Changing an antibody Fv against ribosomal protein S13

The binder covered a helical surface of eukaryotic 40S ribosomal protein S13, where charged side chains lay among aliphatic and aromatic ones. Every structure and binding effect described here was predicted by computation; none was measured.

Target: MFSKISNVCKGMAPEIPEDLYHLVKKAVSIRKHLERCRKDRDSKYRLILVESRIHRLARYYKTSKALPPSWRYESSTASTLIG

Starting Fv: VH: EVQLQQSGPELVQPGASVKISCKTSGYTEIPNVIHWVKQSHGKSLEWIGGIVISYGIPSYKQSFKDKATLTVDKSSSTAYMELNSLTSEDSAVYYCATLFYLYWGQGTLVTVSA VL: DILLTQSPAILSVSPGERVSFSCRASQSVSFDLHWFQQRINGSPRLLIEYTSHLVSGIPSRFSGSGSGTDFTLTINSVESEDIADYYCQQDASSPTTFGSGTKLEIK

Backbone model:
Amino acid sequence: MFSKISNVCKGMAPEIPEDLYHLVKKAVSIRKHLERCRKDRDSKYRLILVESRIHRLARYYKTSKALPPSWRYESSTASTLIG
Amino acid sequence: EVQLQQSGPELVQPGASVKISCKTSGYTEIPNVIHWVKQSHGKSLEWIGGIVISYGIPSYKQSFKDKATLTVDKSSSTAYMELNSLTSEDSAVYYCATLFYLYWGQGTLVTVSA
Amino acid sequence: DILLTQSPAILSVSPGERVSFSCRASQSVSFDLHWFQQRINGSPRLLIEYTSHLVSGIPSRFSGSGSGTDFTLTINSVESEDIADYYCQQDASSPTTFGSGTKLEIK
């Protein structure tokens, strides 16, 4: 006899839009790589691009009210956003 | 409003080099990347590389690493792409683009004479 | 490199018809798929970013959908000014790549 997980459990999915979540996850991954490979200039370039896209997309969602005005991406705490 | 003005068309001999400029104007307050894109006649777009204007950090598609050199002059807000050792395969229109490809230059036609 | 395959290569439709452009990626690009229009002798023009986000100033007859590997650009009522080549672009993985293109013709 099995009980199904309710929609409430599925409602514990990321609090941010899915495309933004994936960008944050990518940024965290690149920063983790750069901790090990500090002279990887291609990854440093990519990180700049990804973080800039995060800010642009967050601004879009704040305007459309899909994201709270207080939401912020900060590189030092970003890993807590993707838990 | 952001605008990108590219240098004019180039007709060059095989083996020569060419340097294309892309001057940005308008207000862009966030670190900005200038992308360079090749389009051969009747063909799709191919990314060559990009450069972060504020830091001068370039990144290249592997196939263009020995062909293209990207630089930037921050004081004039101008990005440059130099193509070396030109062959007929390099004949194309070259574009610069910025703000995640929202703004494009008018294109620079490079023709390498046979 | 992620290959983007667009089909068909040519679409020929009458004014007012609905048309759809297909873009298929060789591996998942999540939502990082963008659409461009290029008129003859013109520069590329960004229409849709992030699969479905209509760029400011682009007519609402344009829309985008999909995720992962299969993406669609739709024009719900084609106008003569829409005669152009259409390209998809992925920016999920370096290097960014563009699709093979679909040419839209009006009969």
């Amino acid at each position: 006899m099995f009980s199904k997980i309710s929609n409430v459990c599925k409602g514990m999915a990321p609090e941010i839009p899915e495309d933004l979540y994936h960008l944050v996850k990518k940024a965290v991954s690149i920063r983790k790589h750069l901790e090990r490979c500090r002279k990887d200039r291609d990854s440093k370039y990519r990180l700049i691009l990804v973080e800039s896209r995060i800010h642009r997309l967050a601004r879009y969602y704040k305007t459309s009210k899909a994201l709270p005005p207080s939401w912020r991406y900060e590189s030092s705490t970003a890993s807590t956003l993707i838990g | 409003e952001v605008q990108l003005q590219q240098s004019g068309p180039e007709l060059v001999q095989p083996g020569a080099s060419v340097k294309i400029s892309c001057k940005t104007s308008g207000y862009t307050e966030i670190p900005n990347v200038i992308h360079w894109v090749k389009q051969s006649h009747g063909k799709s777009l191919e990314w060559i590389g990009g450069i972060v204007i504020s830091y001068g950090i370039p990144s290249y598609k592997q196939s263009f690493k020995d062909k293209a050199t990207l630089t930037v002059d921050k004081s004039s807000s101008t990005a440059y792409m130099e193509l070396n050792s030109l062959t007929s395969e390099d004949s194309a229109v070259y574009y610069c683009a910025t703000l995640f490809y929202l703004y494009w230059g008018q294109g620079t036609l490079v023709t390498v004479s046979a | 490199d992620i290959l983007l395959t667009q089909s068909p290569a040519i679409l020929s439709v009458s004014p007012g018809e609905r048309v759809s452009f297909s873009c298929r990626a060789s591996q998942s690009v999540s939502f990082d798929l963008h659409w461009f229009q290029q008129r003859i002798n013109g520069s590329p023009r960004l229409l849709i970013e992030y699969t479905s986000h209509l760029v400011s100033g682009i007519p609402s007859r344009f829309s985008g959908s999909g995720s992962g590997t299969d993406f669609t650009l739709t024009i719900n009522s084609v106008e003569s000014e829409d005669i152009a080549d259409y390209y998809c672009q992925q920016d999920a993985s370096s290097p960014t790549t563009f699709g093979s293109g679909t040419k839209l013709e009006i009969k």

Binder residues carry the prefix VH or VL, and residues without one belong to the target. Numbering runs sequentially along each chain rather than following an antibody scheme. Each step was made on, and compared with, the template, meaning the best design so far.

Step 1. Changing S to E at VH position 59 and Y to R at VL position 50 had a detrimental effect on predicted affinity. VH E59 lost the serine's hydrogen bond to D42. VL R50, in CDR-L2, gained a salt bridge with D19 but replaced a hydrogen bond to R53 with like charges in close proximity. Either change could have been responsible, and neither was kept.

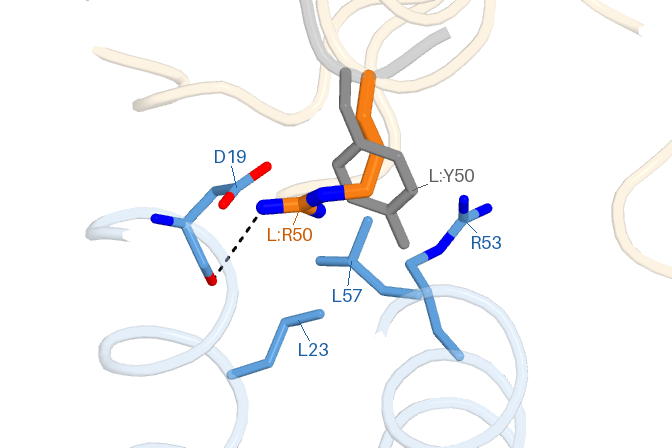
VL Y50R beside target D19, L23, R53 and L57, with the old side chain gray, the new one orange and target residues blue. Dashes in these pictures mark polar contacts in a single prediction; some don't hold up in repeat predictions, and the text doesn't count them.

Step 2. The sequence with S changed to F at VL position 30 was predicted to bind more tightly. The small CDR-L1 serine had only grazed H22, whereas the phenyl ring lay against it, probably burying more surface. This design became the template.

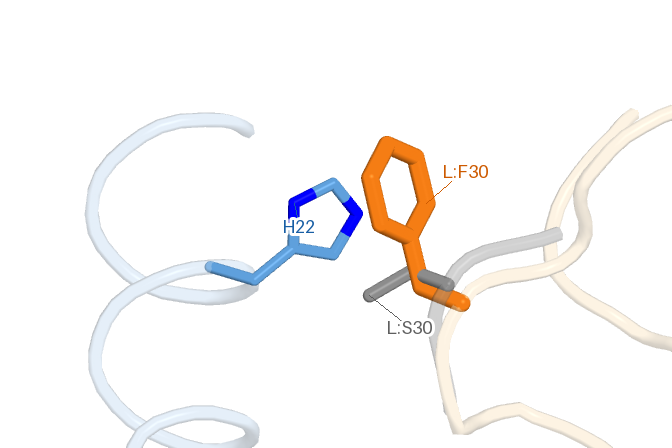
VL S30F beside target H22.

Step 3. Changing D to P at VL position 91 lowered predicted affinity. This CDR-L3 aspartate had formed salt bridges with R46 and R53 and a backbone hydrogen bond to R46. Uncharged proline lost all three, and a new bridge from VL D32 to R53 apparently could not compensate. The aspartate stayed.

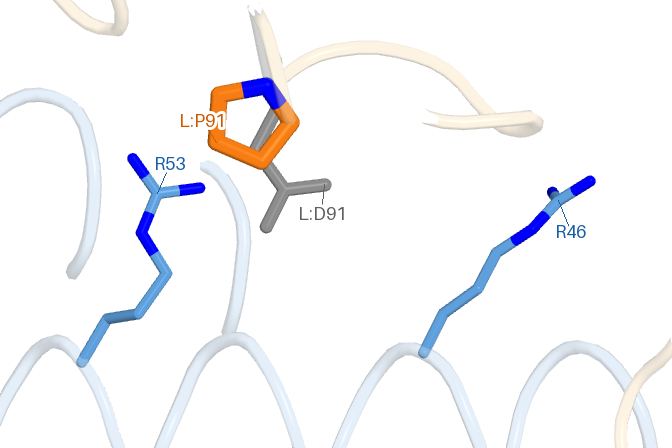
VL D91P beside target R46 and R53.

Step 4. Two VL changes, T to V at position 51 and A to D at position 92, improved modelled binding. Neither residue at VL 51 made steady contact with the target. VL D92 retained the alanine's backbone hydrogen bonds to K26 and R46, adding a salt bridge with K26 and a hydrogen bond to H22. That made it the likelier contributor, and both changes entered the template.

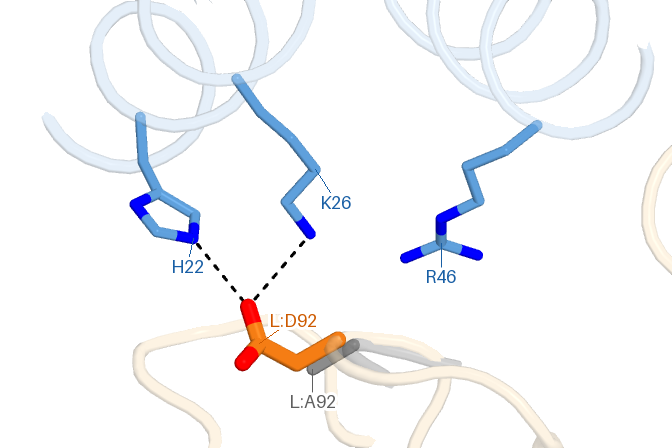
VL A92D beside target H22, K26 and R46.

Step 5. The predicted effect of changing S to R at VH position 59 and E to D at VL position 49 was unfavorable. VH R59 paired with D42 but came close to the positive R41. In the framework, the shorter VL D49 bridged to R53 instead of R56, while VL Y50 lost its hydrogen bond to R53. Both changes were dropped, their separate effects unknown.

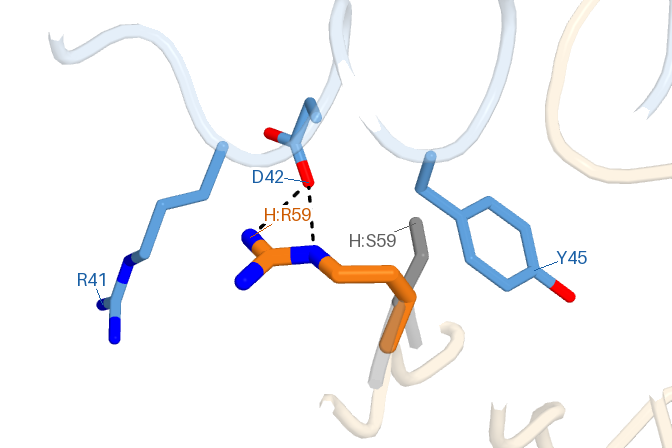
VH S59R beside target R41, D42 and Y45.

Step 6. With D changed to N at VL position 91, the Fv bound more loosely in the model. Asparagine, similar in size but neutral, rested against R53 and lost both salt bridges and the backbone hydrogen bond. The negative charge therefore seemed to matter, and the aspartate was retained.

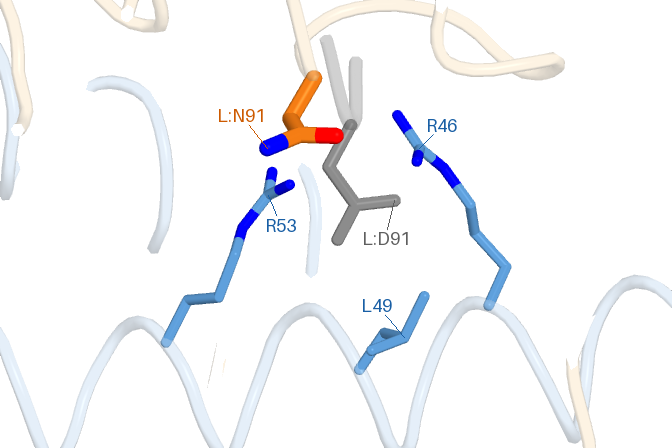
VL D91N beside target R46, L49 and R53.

Step 7. Changing P to L at VH position 31, F to Y at VL position 31 and H to I at VL position 53 raised predicted affinity. VH L31, like the proline, had no steady target contact. VL Y31 kept the ring's packing on E18 and D19 and added a hydrogen bond to E18. VL I53 still lay against Y60 but gave up hydrogen bonds to D19 and Y61. Elsewhere, VH K65 paired with D42, VH L99 met S52 and VH L102 met R56. No single change could be credited, and all three were carried forward.

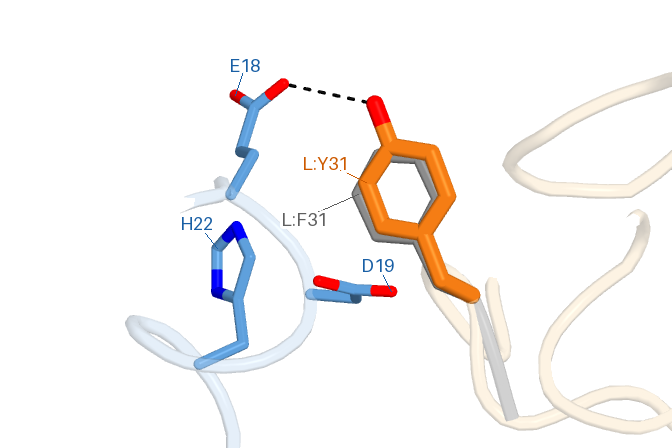
VL F31Y beside target E18, D19 and H22.

Step 8. Changing Y to L at VH position 55 and F to W at VL position 30 hardly moved modelled binding. The leucine largely withdrew from I48, and tryptophan covered H22 as phenylalanine had. Small opposing effects may have cancelled. The template stood.

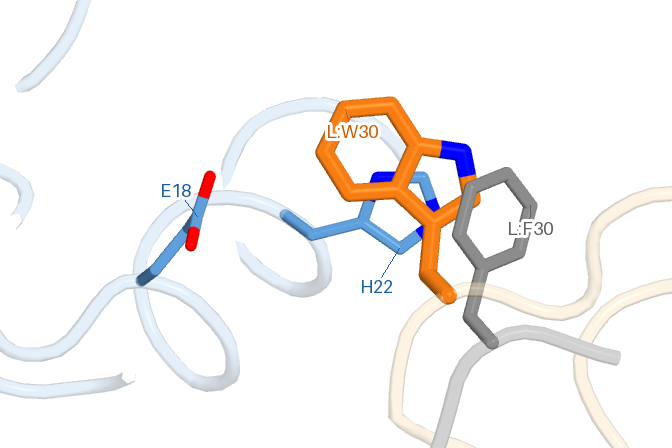
VL F30W beside target E18 and H22.

Step 9. No appreciable effect on affinity was predicted for changing V to I at VH position 52, I to L at VH position 57 and D to E at VL position 91. In CDR-H2, VH I52 still contacted Y45 and I48, and VH L57 settled against R41, K44 and Y45. VL E91 lost the R46 salt bridge but kept the R53 bridge and backbone hydrogen bond, which may have sufficed. None was adopted.

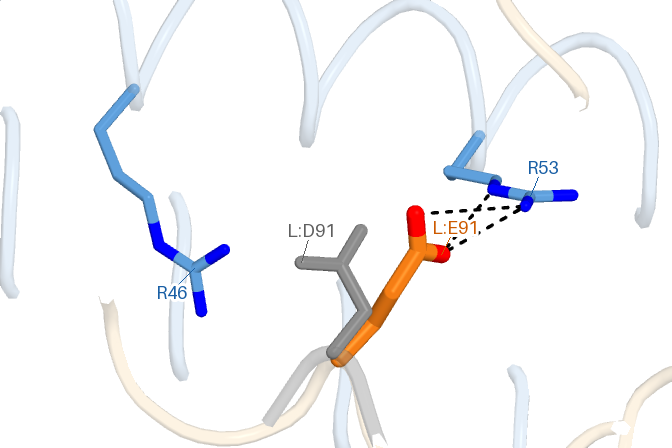
VL D91E beside target R46 and R53.

Step 10. The sequence with Y changed to F at VH position 101 and D to E at VL position 91 was expected to bind about as tightly as the template. The CDR-H3 tyrosine had only brushed R53, so there was little contact to lose. Glutamate again held R53, consistent with either acid serving here. Neither change was kept.

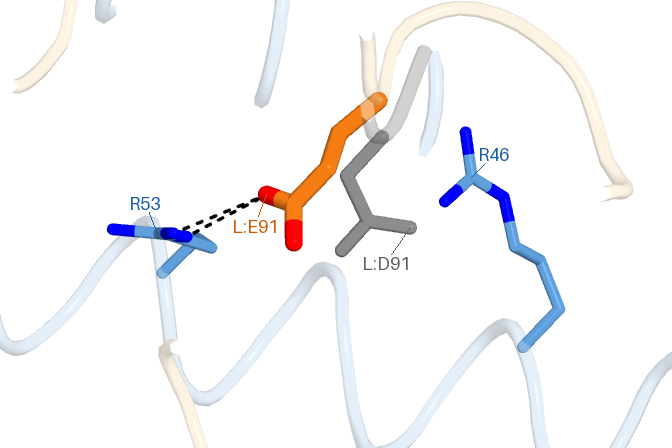
VL D91E, made with VH Y101F, beside target R46 and R53.

Step 11. Changing D to E at VL position 32 left predicted affinity essentially unchanged. Both acids formed a salt bridge with K26, whose flexible side chain presumably accommodated either length. The template kept aspartate.

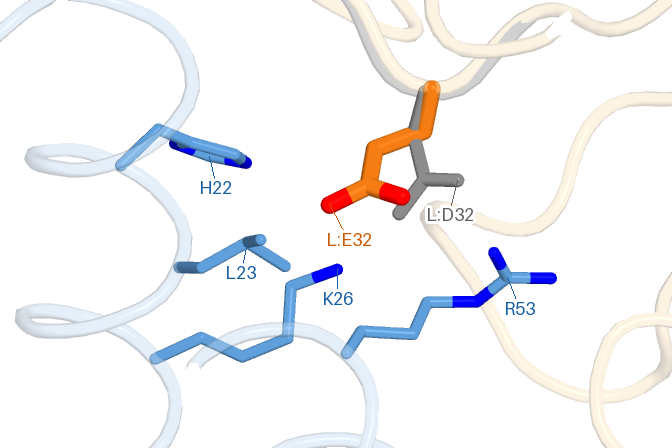
VL D32E beside target H22, L23, K26 and R53.

Step 12. Changing V to I at VH position 52, this time alone, made little difference to modelled binding. Both branched side chains packed against Y45 and I48. The extra carbon found no new partner and was not retained.

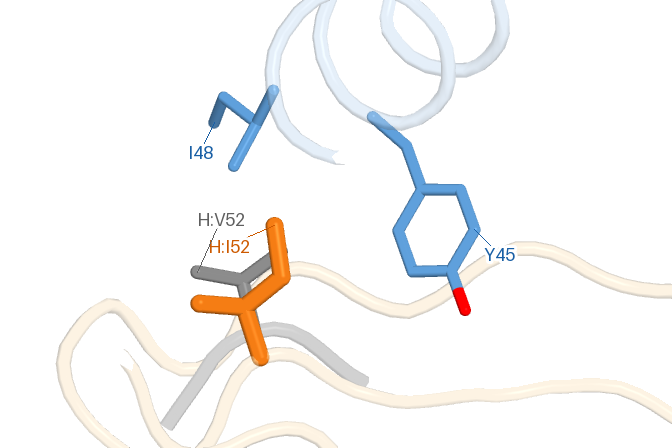
VH V52I beside target Y45 and I48.

Step 13. The combination of V to I at VH position 33, D to H at VL position 91 and S to G at VL position 93 was detrimental to predicted affinity. VH I33 added contact with Y45, and VL G93 lost only a glancing contact with R46. VL H91 forfeited both salt bridges and the backbone hydrogen bond, making it the likeliest cause given steps 3 and 6. All three were discarded.

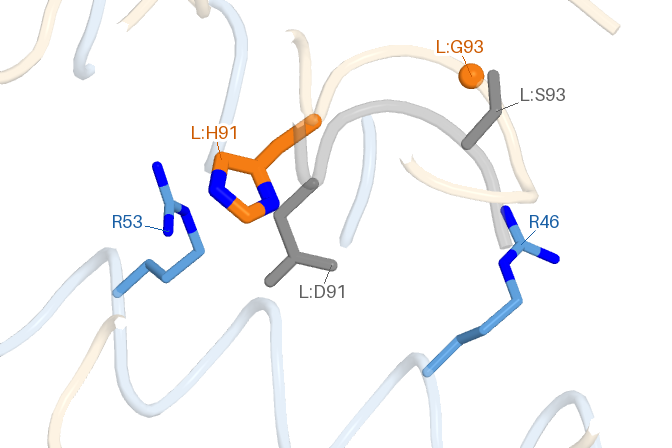
VL D91H and S93G beside target R46 and R53.

Step 14. With I changed to L at VH position 57 and D to E at VL position 32, predicted binding was about as tight as before. The leucine lay against R41, K44 and Y45, where isoleucine had made only marginal contact. The glutamate kept the K26 bridge and reached L23. The added packing brought no evident gain, and the template remained.

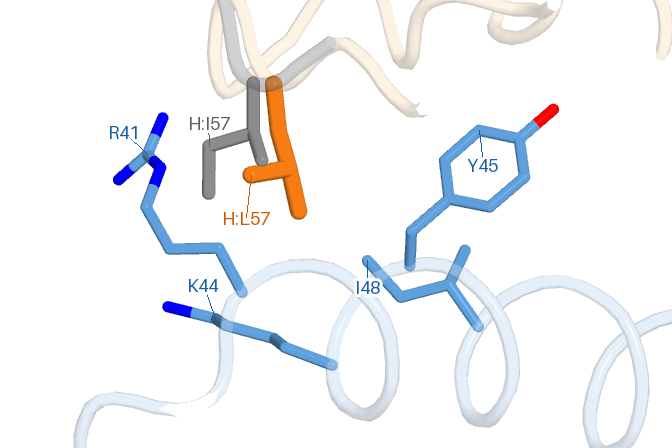
VH I57L beside target R41, K44, Y45 and I48.

Step 15. Changing I to W at VH position 51 kept predicted affinity roughly level. Both side chains only skimmed Y45, suggesting that the extra bulk lay mostly outside the interface. The isoleucine stayed.

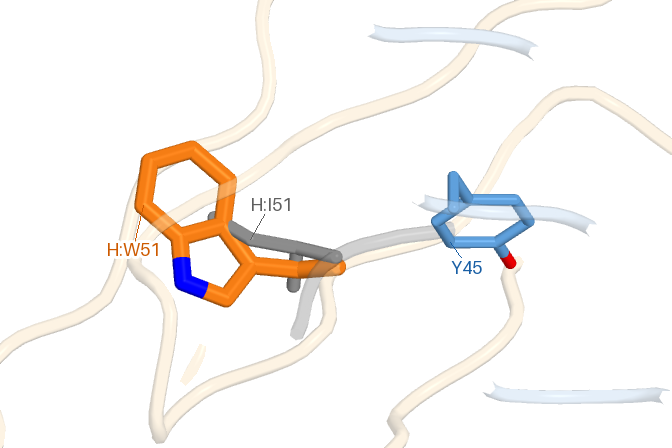
VH I51W beside target Y45.

Step 16. Two VL changes, F to N at position 30 and E to Y at position 49, severely impaired modelled binding. VL N30 still met H22, though with a smaller, polar side chain. VL Y49 lost the R56 salt bridge and scarcely reached Y60, while VH L99 and VH L102 lost their packing. The missing bridge was a plausible cause, but both changes may have contributed, and both were rejected.

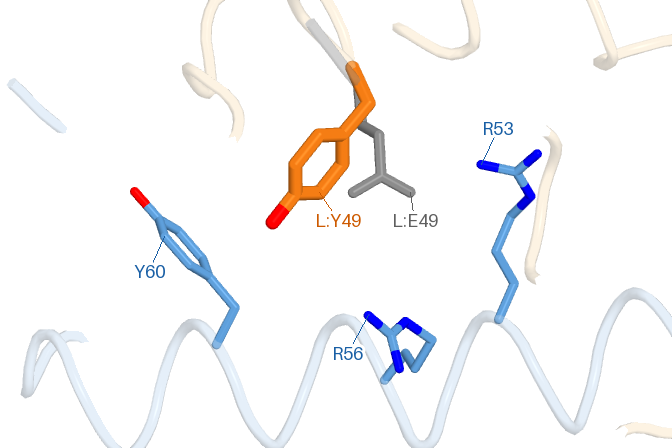
VL E49Y beside target R53, R56 and Y60.

Step 17. Changing L to Q at VH position 102 and E to R at VL position 49 had a strongly unfavorable predicted effect. VH Q102 exchanged packing on R56 for a hydrogen bond to it. VL R49 put a positive charge beside that same arginine, probably turning attraction into repulsion. The template was unaltered.

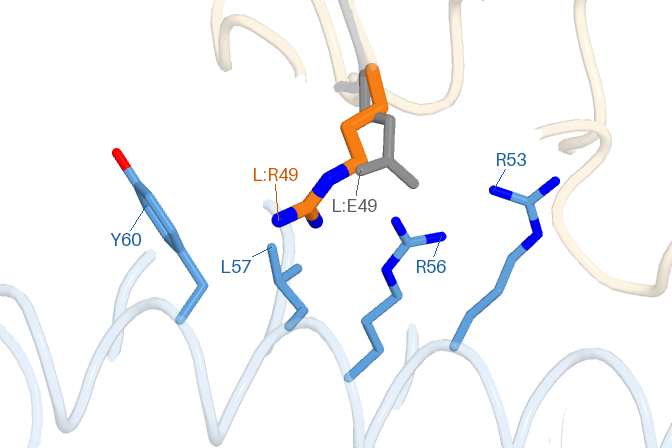
VL E49R beside target R53, R56, L57 and Y60.

Step 18. The sequence with D changed to G at VL position 92 was predicted to bind more loosely. Glycine kept the backbone hydrogen bond to K26 but lost the salt bridge, and both VL 91 and VL 92 lost their backbone hydrogen bonds to R46. Lost charge and a more flexible loop could each have contributed. The aspartate was retained.

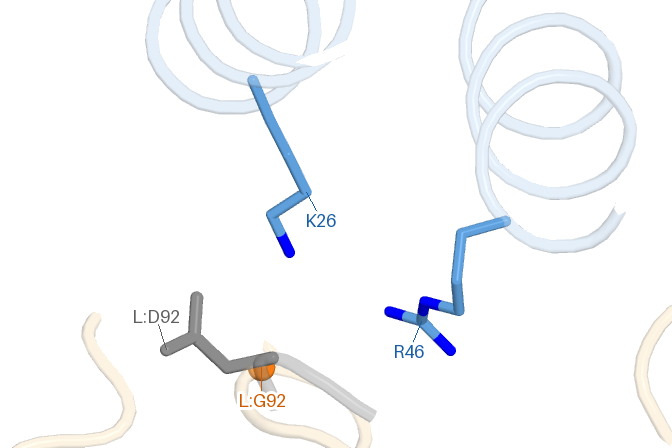
VL D92G beside target K26 and R46.

The best design came from step 7 and carried VH P31L with VL S30F, F31Y, T51V, H53I and A92D. It was predicted to bind far better than the starting Fv, and its interface was modelled with confidence.

Final Fv: VH: EVQLQQSGPELVQPGASVKISCKTSGYTEILNVIHWVKQSHGKSLEWIGGIVISYGIPSYKQSFKDKATLTVDKSSSTAYMELNSLTSEDSAVYYCATLFYLYWGQGTLVTVSA VL: DILLTQSPAILSVSPGERVSFSCRASQSVFYDLHWFQQRINGSPRLLIEYVSILVSGIPSRFSGSGSGTDFTLTINSVESEDIADYYCQQDDSSPTTFGSGTKLEIK

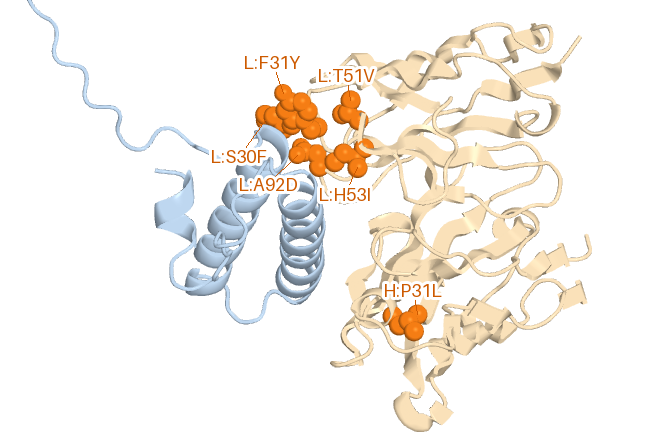
The final complex, with the target pale blue, the binder pale orange and side chains that differ from the start as orange spheres.

Above all, the predictions favored acids facing the target's basic residues: aspartate or glutamate at VL 91 for R53 and VL 32 for K26, aspartate at VL 92 for K26, and glutamate at VL 49 for R56. They also favored an aromatic ring at VL 30 against H22. In the best model, VL Y31 met E18, VL Y50 met R53 and VH S59 met D42, each through a hydrogen bond. VH V33, VH V52 and VH Y55 covered the hydrophobic patch of Y45, I48 and L49, and VH F100 lay across S52, R53 and R56.

Added bulk in CDR-H2 offered no predicted gain. The changes to avoid were removal of the acid at VL 91 or VL 92 and, less certainly because they were never tried alone, replacement of VL E49 or VH S59 and placement of arginine beside the target's own arginines.